The binder covers an extended N-terminal strand of its target, an adjoining nonpolar patch formed by several helices, and the loops that border that patch. The target is a helix-turn-helix domain-containing protein from Ruminococcus. Every structure and every gain or loss in binding described here is computed, and none has been checked by experiment.

Target sequence: MGYRIKSRFIYGQIGQRLKQLRNQKGVSQKVVADYLGVDRSTYTNYEMGTSTMTYVTILMLARYFSVDFNTLLCYDLQTPN

Starting design, an 82-residue minibinder: SLYRYELAVLFFPERPGEKDKPPEDIPLDVEEEGDLVRLIIRTDGHIVRKTIPAKDAVNGVFPAVTDDGEPVMVVIRREPLQ

Here is the predicted structure of the unmutated complex.
Amino acid sequence: MGYRIKSRFIYGQIGQRLKQLRNQKGVSQKVVADYLGVDRSTYTNYEMGTSTMTYVTILMLARYFSVDFNTLLCYDLQTPN
Amino acid sequence: SLYRYELAVLFFPERPGEKDKPPEDIPLDVEEEGDLVRLIIRTDGHIVRKTIPAKDAVNGVFPAVTDDGEPVMVVIRREPLQ
Repeated sequence: MGYRIKSRFIYGQIGQRLKQLRNQKGVSQKVVADYLGVDRSTYTNYEMGTSTMTYVTILMLARYFSVDFNTLLCYDLQTPN
Repeated sequence: SLYRYELAVLFFPERPGEKDKPPEDIPLDVEEEGDLVRLIIRTDGHIVRKTIPAKDAVNGVFPAVTDDGEPVMVVIRREPLQ
């Protein structure tokens, strides 16, 4: 069965999670960009889902925000009670 | 075969001097065989072939290798069609 998959959807979901985590931590996009060693505009693009991320970049973000790697990629948890 | 798939392929490290790229459409062929799913993924001029348990295609993250030997991480999600 052939498909043509839009990977932007997954990057968009990761970006939304990154924005939520950053706001919870109370830091600016520049602070996270400095941690990653990228320009602020590059990090902004990660949050918007308009730029791909390497595996290593996602691992660094998971560590920075103290979340499981799979939570960033495949976060599918139902709302707790 | 009545599913919507979502897919991303993550290359391991950035190459020196290479800029981030916008996400692209990814051609995906899926062959279901009992408890297994055979995936053929065409991304950025590479081909990734991987057979995984069918349950792992629902919400899976797994390592793979391109046809020219480059390590990648595959993210796949499957949802039923309405």

Initially, binder Ile26, Leu28 and Val30, on the second strand, form backbone hydrogen bonds with target Ile5, Tyr3 and Met1, respectively. The binder's first and sixth strands face the helical patch around target Ile10, Tyr11, Tyr55 and Leu73, while the long loop after its first strand runs past target Thr52. Each variant applies one or more edits to the working design, the best binder sequence up to that point.

The Glu6Gln variant is predicted to bind about as well as the starting design. Binder position 6, on the first strand, rests against target Phe9 and Ile10 with either side chain. Glutamate and glutamine are similar in size, so the contact appears to depend little on charge. The edit is not kept.

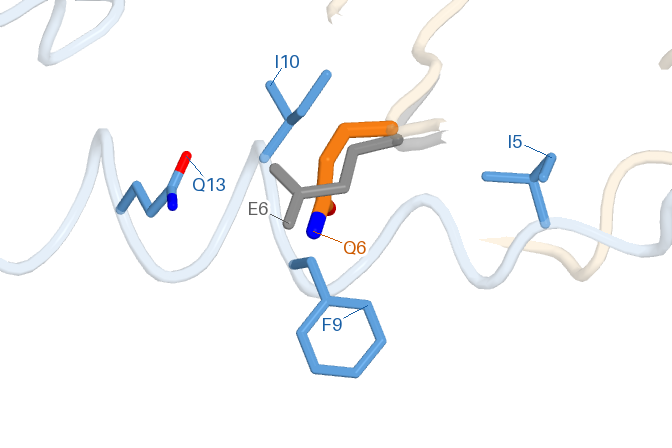
Binder Glu6Gln, with the old side chain in gray, the new one in orange, and target Ile5, Phe9, Ile10 and Gln13 in blue. Throughout, dashed lines are the polar contacts of just the one model drawn; the text follows the consensus of the predictions, so the two can differ.

Ile26Val is predicted to diminish binding. On the binder's second strand, Ile26 pairs its backbone with target Ile5 and leans on target Ser7, whereas the valine variant cannot be placed reliably on the target. Valine also suits a strand, so lost side-chain packing is a likelier cause than backbone preference. Isoleucine stays.

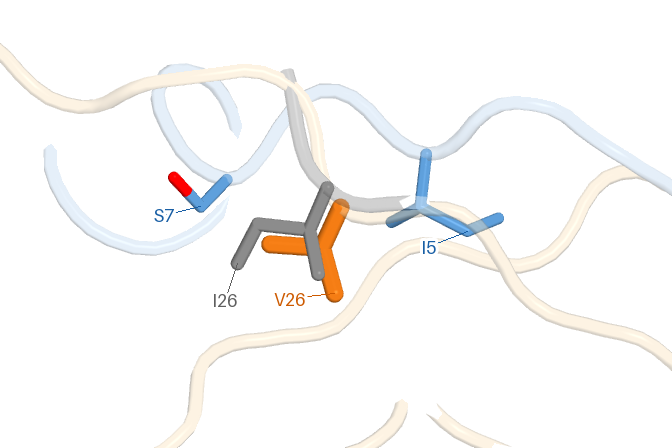
Binder Ile26Val beside target Ile5 and Ser7.

With Val75Ile, the binder comes out ahead in the prediction. Both side chains reach from the sixth strand to target Ile10 and Leu73, and the extra carbon may fill this nonpolar site more fully. The binder's long loop also shifts: Pro13 replaces Glu14 against target Thr54, binder Pro16 meets target Val56, and binder Gly17 gains a backbone hydrogen bond to target Thr57. This variant becomes the working design.

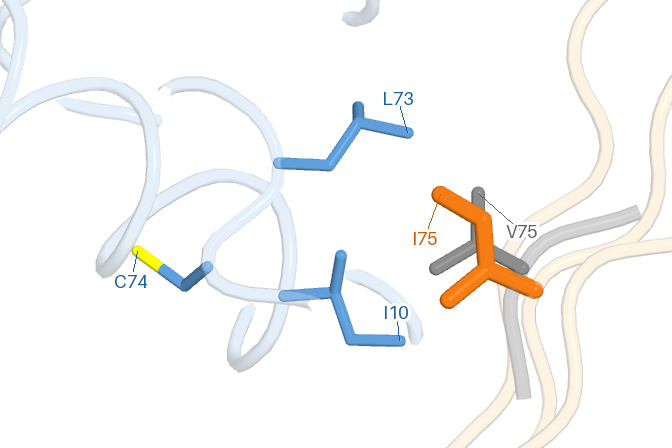
Binder Val75Ile with target Ile10, Leu73 and Cys74.

Leu28Gly is far inferior by the score. Binder Leu28 pairs its backbone with target Tyr3 and lays its side chain over target Tyr3 and Ile5. With glycine, no dependable complex emerges. Removing the side chain and loosening the backbone probably both undermine the strand pairing, and the edit is discarded.

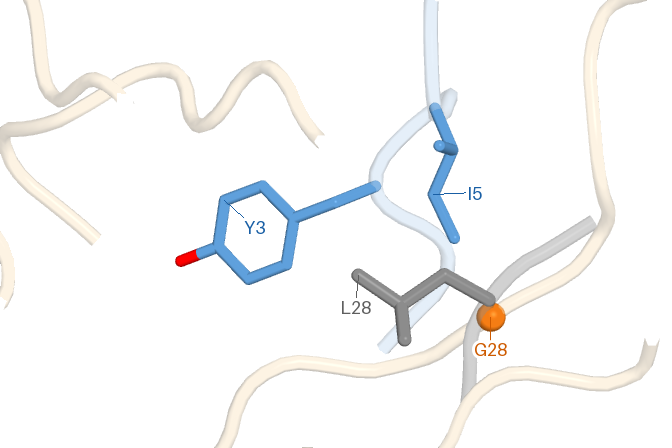
Binder Leu28Gly opposite target Tyr3 and Ile5.

A variant combining Glu18Arg, Glu24Trp and Asp29Val is predicted to bind much more weakly. In the binder's loop, Glu24 makes a backbone hydrogen bond to target Ser7 and Glu18 only grazes target Thr54. Binder Asp29, on the second strand, brushes target Met1 and Gly2. The variant's placement is uncertain, and the loss of negative charge cannot be separated from the added bulk. None of the edits is retained.

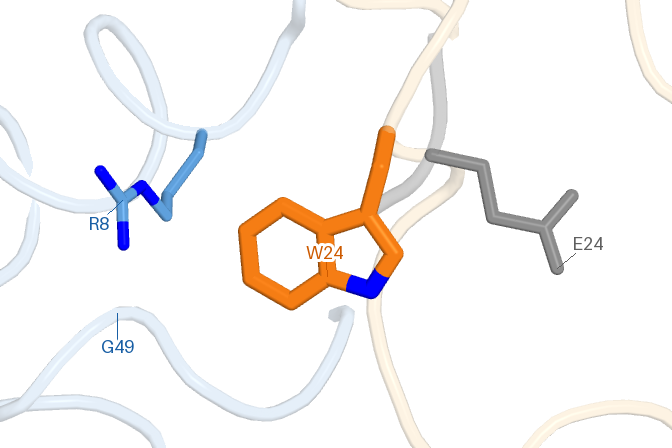
Binder Glu24Trp near target Arg8 and Gly49.

Glu6Gln, now made alongside binder Ile75, again leaves predicted binding about level. The glutamine keeps its contact with target Ile10 but leaves target Phe9. The binder's loop gains contacts around target Ser7 while losing others at target Thr54, Val56 and Met60, changes that may offset one another. The working design is unchanged.

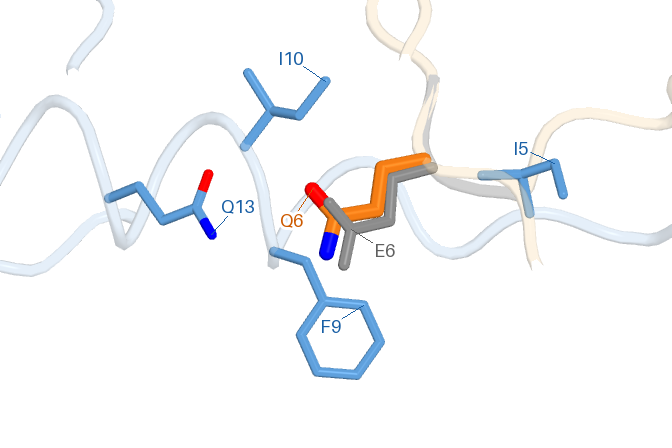
Binder Glu6Gln among target Ile5, Phe9, Ile10 and Gln13.

The Phe11Pro variant comes out behind in the prediction. Binder position 11, at the end of the first strand, keeps its backbone hydrogen bond with target Tyr55, which proline can still accept through its carbonyl. The loop beyond it, however, loses the contacts with target Thr54, Val56 and Thr57 that arrived with Val75Ile. Proline may redirect that loop at a cost that new contacts elsewhere do not repay. The edit is set aside.

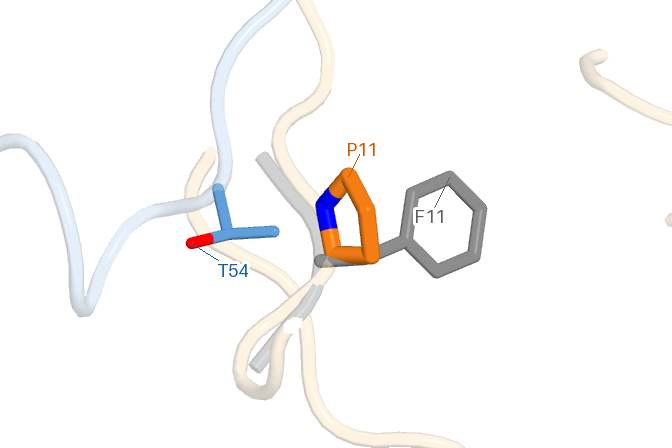
Binder Phe11Pro next to target Thr54.

Together, Tyr5Phe, Leu10Phe and Leu28Ile are predicted to diminish binding sharply. Binder Tyr5 and Leu28 both cover target Tyr3 and Ile5, while binder Leu10 sits among target Tyr11, Tyr55 and Ile58. The variant has no trustworthy bound arrangement. A ring might crowd position 10, or branching near the backbone might fit poorly at position 28, but neither effect is isolated. All three edits are dropped.

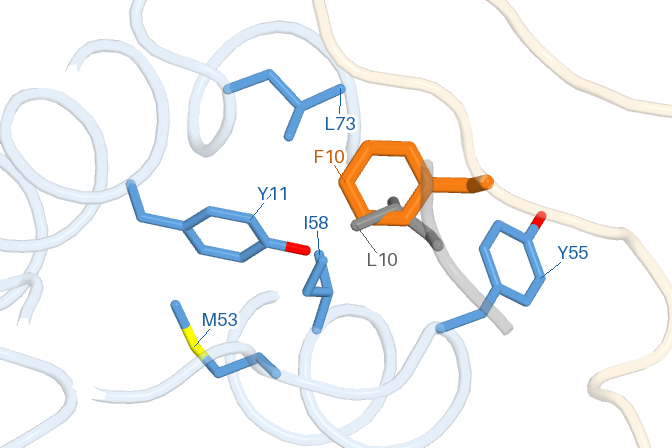
Binder Leu10Phe with target Tyr11, Met53, Tyr55, Ile58 and Leu73.

The variant carrying Tyr3Phe, Pro13Val and Lys21Ala is far inferior by the score. Binder Tyr3 hardly reaches the target's own Tyr3, binder Pro13 rests on target Thr54, and binder Lys21 ties the loop to target Thr52 through backbone hydrogen bonds. Alanine could in principle keep those bonds, and without a reliable model of the variant, the contacts do not explain the loss. The working design stands.

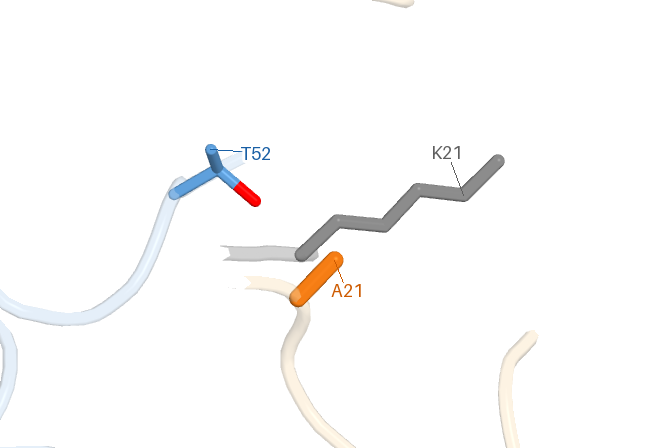
Binder Lys21Ala beside target Thr52.

Combining Glu6Gln, Ala8Leu and Phe11Pro is predicted to boost binding. Binder position 6 moves from target Phe9 and Ile10 to target Tyr75 and Leu77. Binder Leu8 meets target Ile10 and Tyr11, as alanine does, but offers more nonpolar surface. Binder Pro11 keeps the backbone bond with target Tyr55 and adds contact with target Thr54. Since Glu6Gln alone is neutral and Phe11Pro alone is unfavorable, leucine is a plausible contributor, but it is not tested alone and the edits may cooperate. All three enter the working design.

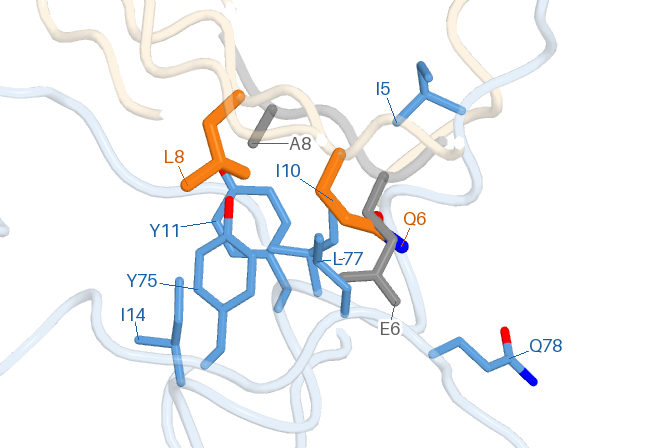
Binder Glu6Gln and Ala8Leu with target Ile5, Ile10, Tyr11, Ile14, Tyr75, Leu77 and Gln78.

With Leu7Trp, Lys21Thr and Arg77Met, the binder comes out far behind in the prediction. Beforehand, binder Leu7 touches target Ile5, binder Lys21 hydrogen-bonds to target Thr52, and binder Arg77 lies against target Tyr75. Afterward, the binding geometry is unresolved. Tryptophan may be too large beside the paired strands, although either other edit could be responsible. None is carried forward.

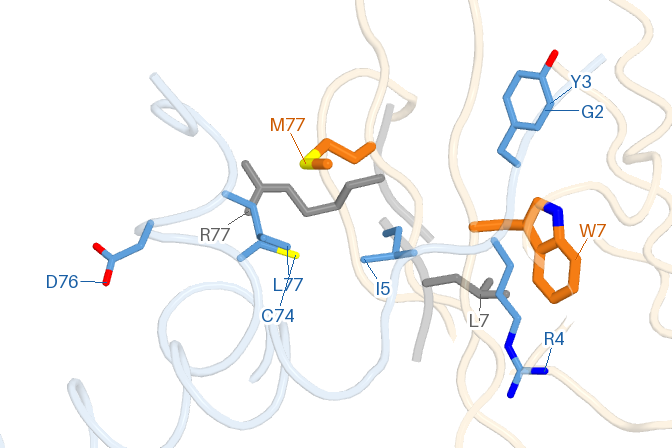
Binder Leu7Trp and Arg77Met with target Gly2, Tyr3, Arg4, Ile5, Cys74, Asp76 and Leu77.

The Asp25Asn variant is predicted to bind far more weakly. Binder Asp25, just before the second strand, lies against target Arg4 and Lys6 and forms a salt bridge with the lysine. Asparagine has nearly the same shape but no charge, and the variant cannot be positioned with confidence. This suggests that the basic patch needs an acidic partner, and aspartate stays.

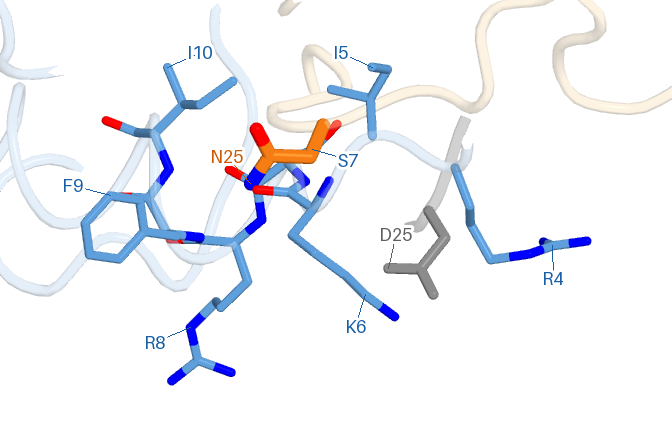
Binder Asp25Asn, overlaid on the earlier design's pose, with target Arg4 through Ile10.

Lys21Glu, Ile75Thr and Glu79Asp together leave the binder far inferior by the score. The edits reverse the charge of the loop residue bonded to target Thr52, introduce a hydroxyl where isoleucine meets target Phe69 and Leu73, and shorten the side chain touching target Leu77. No credible complex is obtained. Polarity at the nonpolar site is one reasonable explanation, but the effects are not separated, and the variant is rejected.

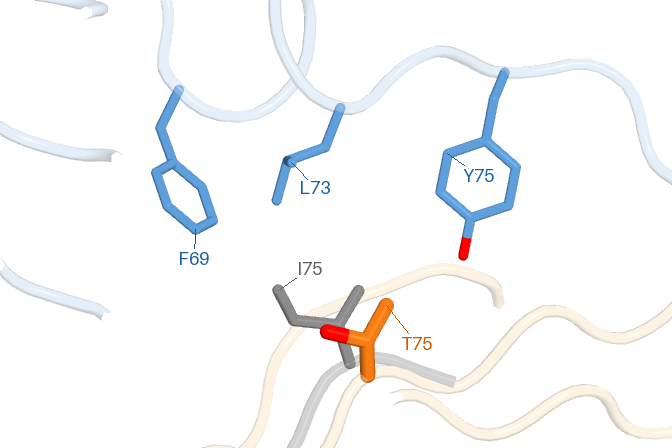
Binder Ile75Thr, overlaid on the earlier design's pose, with target Phe69, Leu73 and Tyr75.

Tyr3Glu makes essentially no difference to predicted binding. The binder's tyrosine, early in the first strand, only skims target Tyr3, whereas glutamate rests against it and forms a hydrogen bond. Such a bond at the interface rim may be worth little more than the bonds to water it replaces. The edit is not adopted.

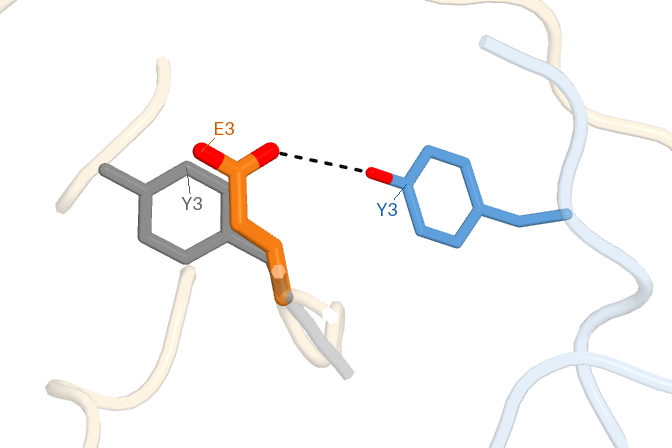
Binder Tyr3Glu next to target Tyr3.

The Pro13Leu variant is predicted to bind more tightly. In the working design, binder Pro13 scarcely reaches target Val56, while leucine settles against it. Neighboring binder Phe12 gains a backbone hydrogen bond with the same valine. Farther along the loop, binder Lys19 forms a salt bridge with target Asp39, and binder Asp20 hydrogen-bonds to target Thr42. A longer side chain and freer backbone may seat the loop better, despite lost contacts with target Thr54 and Thr57. The edit joins the working design.

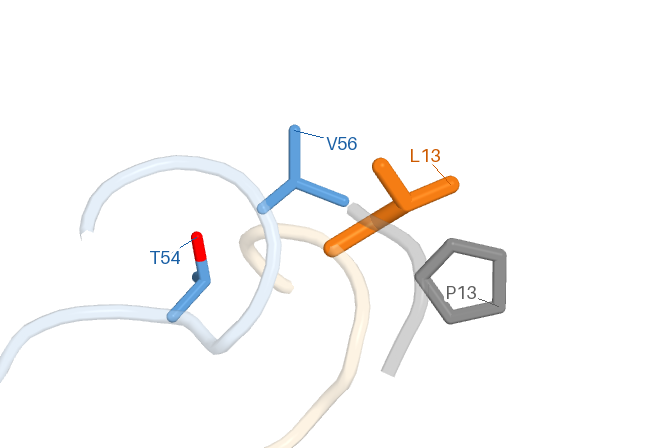
Binder Pro13Leu with target Thr54 and Val56.

Val48Ile comes out about even in the prediction. Neither side chain at this position on the binder's fourth strand makes lasting contact with the target, which probably explains the indifference. Elsewhere, binder Ile75 gains contact with target Tyr75 as binder Arg77 loses a hydrogen bond to that residue's backbone. Valine is retained.

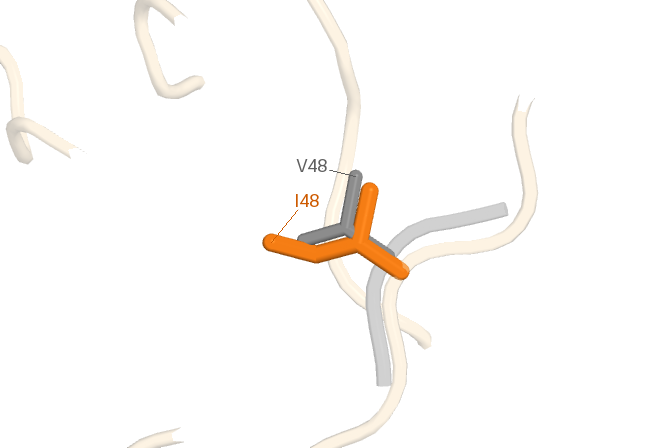
Binder Val48Ile, with no target residue close enough to draw.

With Pro63Phe, predicted binding is practically unchanged. Position 63, on the binder's fifth strand, does not engage the target consistently as either residue. Binder Tyr3 gains a backbone hydrogen bond to target Tyr3, and binder Leu13 loses its contact with target Val56, with no evident net effect. The edit is left out.

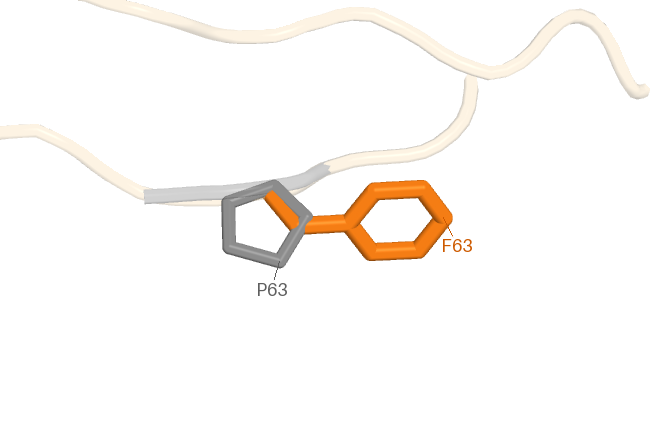
Binder Pro63Phe, with no target residue within drawing range.

The His46Arg variant is on a par with the working design by the score. Neither histidine nor arginine finds a steady target partner from this site on the binder's fourth strand, so the added charge presumably has little to act on. Binder Ile26 loses its packing against target Ile5 without apparent cost. Histidine stays.

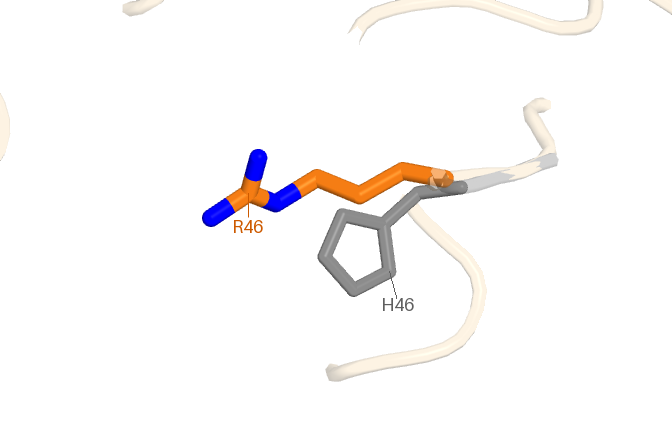
Binder His46Arg, with no target residue near enough to show.

Leu8Lys is predicted to diminish binding severely. Binder Leu8 nestles against target Ile10 and Tyr11, and the lysine variant yields no well-defined complex. Both alanine and leucine are accommodated here, so the likely difficulty is burying a charged amino group in a nonpolar patch. Leucine is kept.

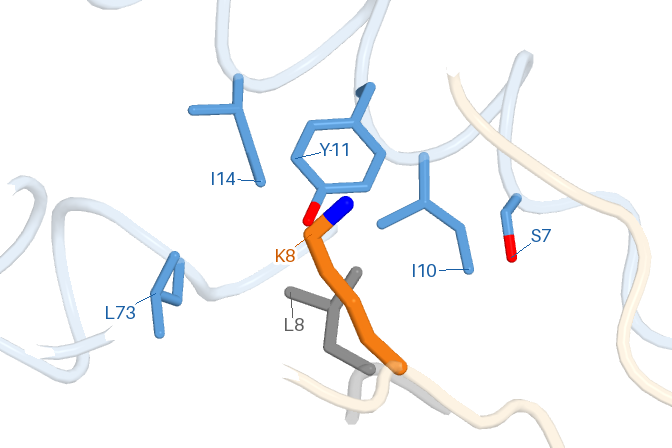
Binder Leu8Lys, overlaid on the earlier design's pose, with target Ser7, Ile10, Tyr11, Ile14 and Leu73.

The best design overall is the Pro13Leu variant, which also carries Glu6Gln, Ala8Leu, Phe11Pro and Val75Ile. It is far superior to the starting design by the score, and its interface is predicted with confidence.

Final design: SLYRYQLLVLPFLERPGEKDKPPEDIPLDVEEEGDLVRLIIRTDGHIVRKTIPAKDAVNGVFPAVTDDGEPVMVIIRREPLQ

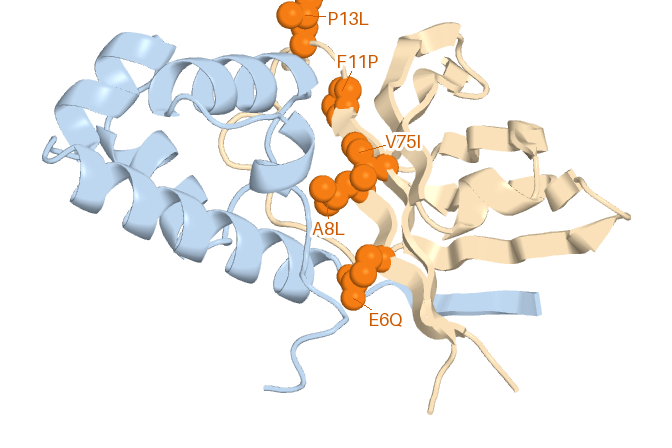
The whole final complex, with the target in pale blue, the binder in pale orange, and side chains that differ from the start as orange spheres.

For this target, the predictions favor a binder that pairs with the N-terminal strand through the backbone of binder positions 26, 28 and 30. Substantial nonpolar side chains, Ile26 and Leu28, support that pairing over target Ile5 and Tyr3, and an acid at binder position 25 complements target Arg4 and Lys6. Over the helices, they favor aliphatic residues: binder Leu8 against target Ile10 and Tyr11, binder Leu10 against target Tyr55 and Ile58, and binder Ile75 against target Phe69 and Leu73. In the loop, they favor binder Leu13 beside target Val56, with binder Lys21 still hydrogen-bonded to target Thr52. Every variant replacing that lysine fares poorly, though always with other edits present. Binder Gln6 and Pro11 are supported only in combination with Leu8.

Edits at the rim or away from the interface, at binder positions 3, 46, 48 and 63, offer little predicted gain. The changes the predictions most clearly disfavor are shrinking binder Ile26 or Leu28, neutralizing binder Asp25, and placing a charged lysine at binder position 8.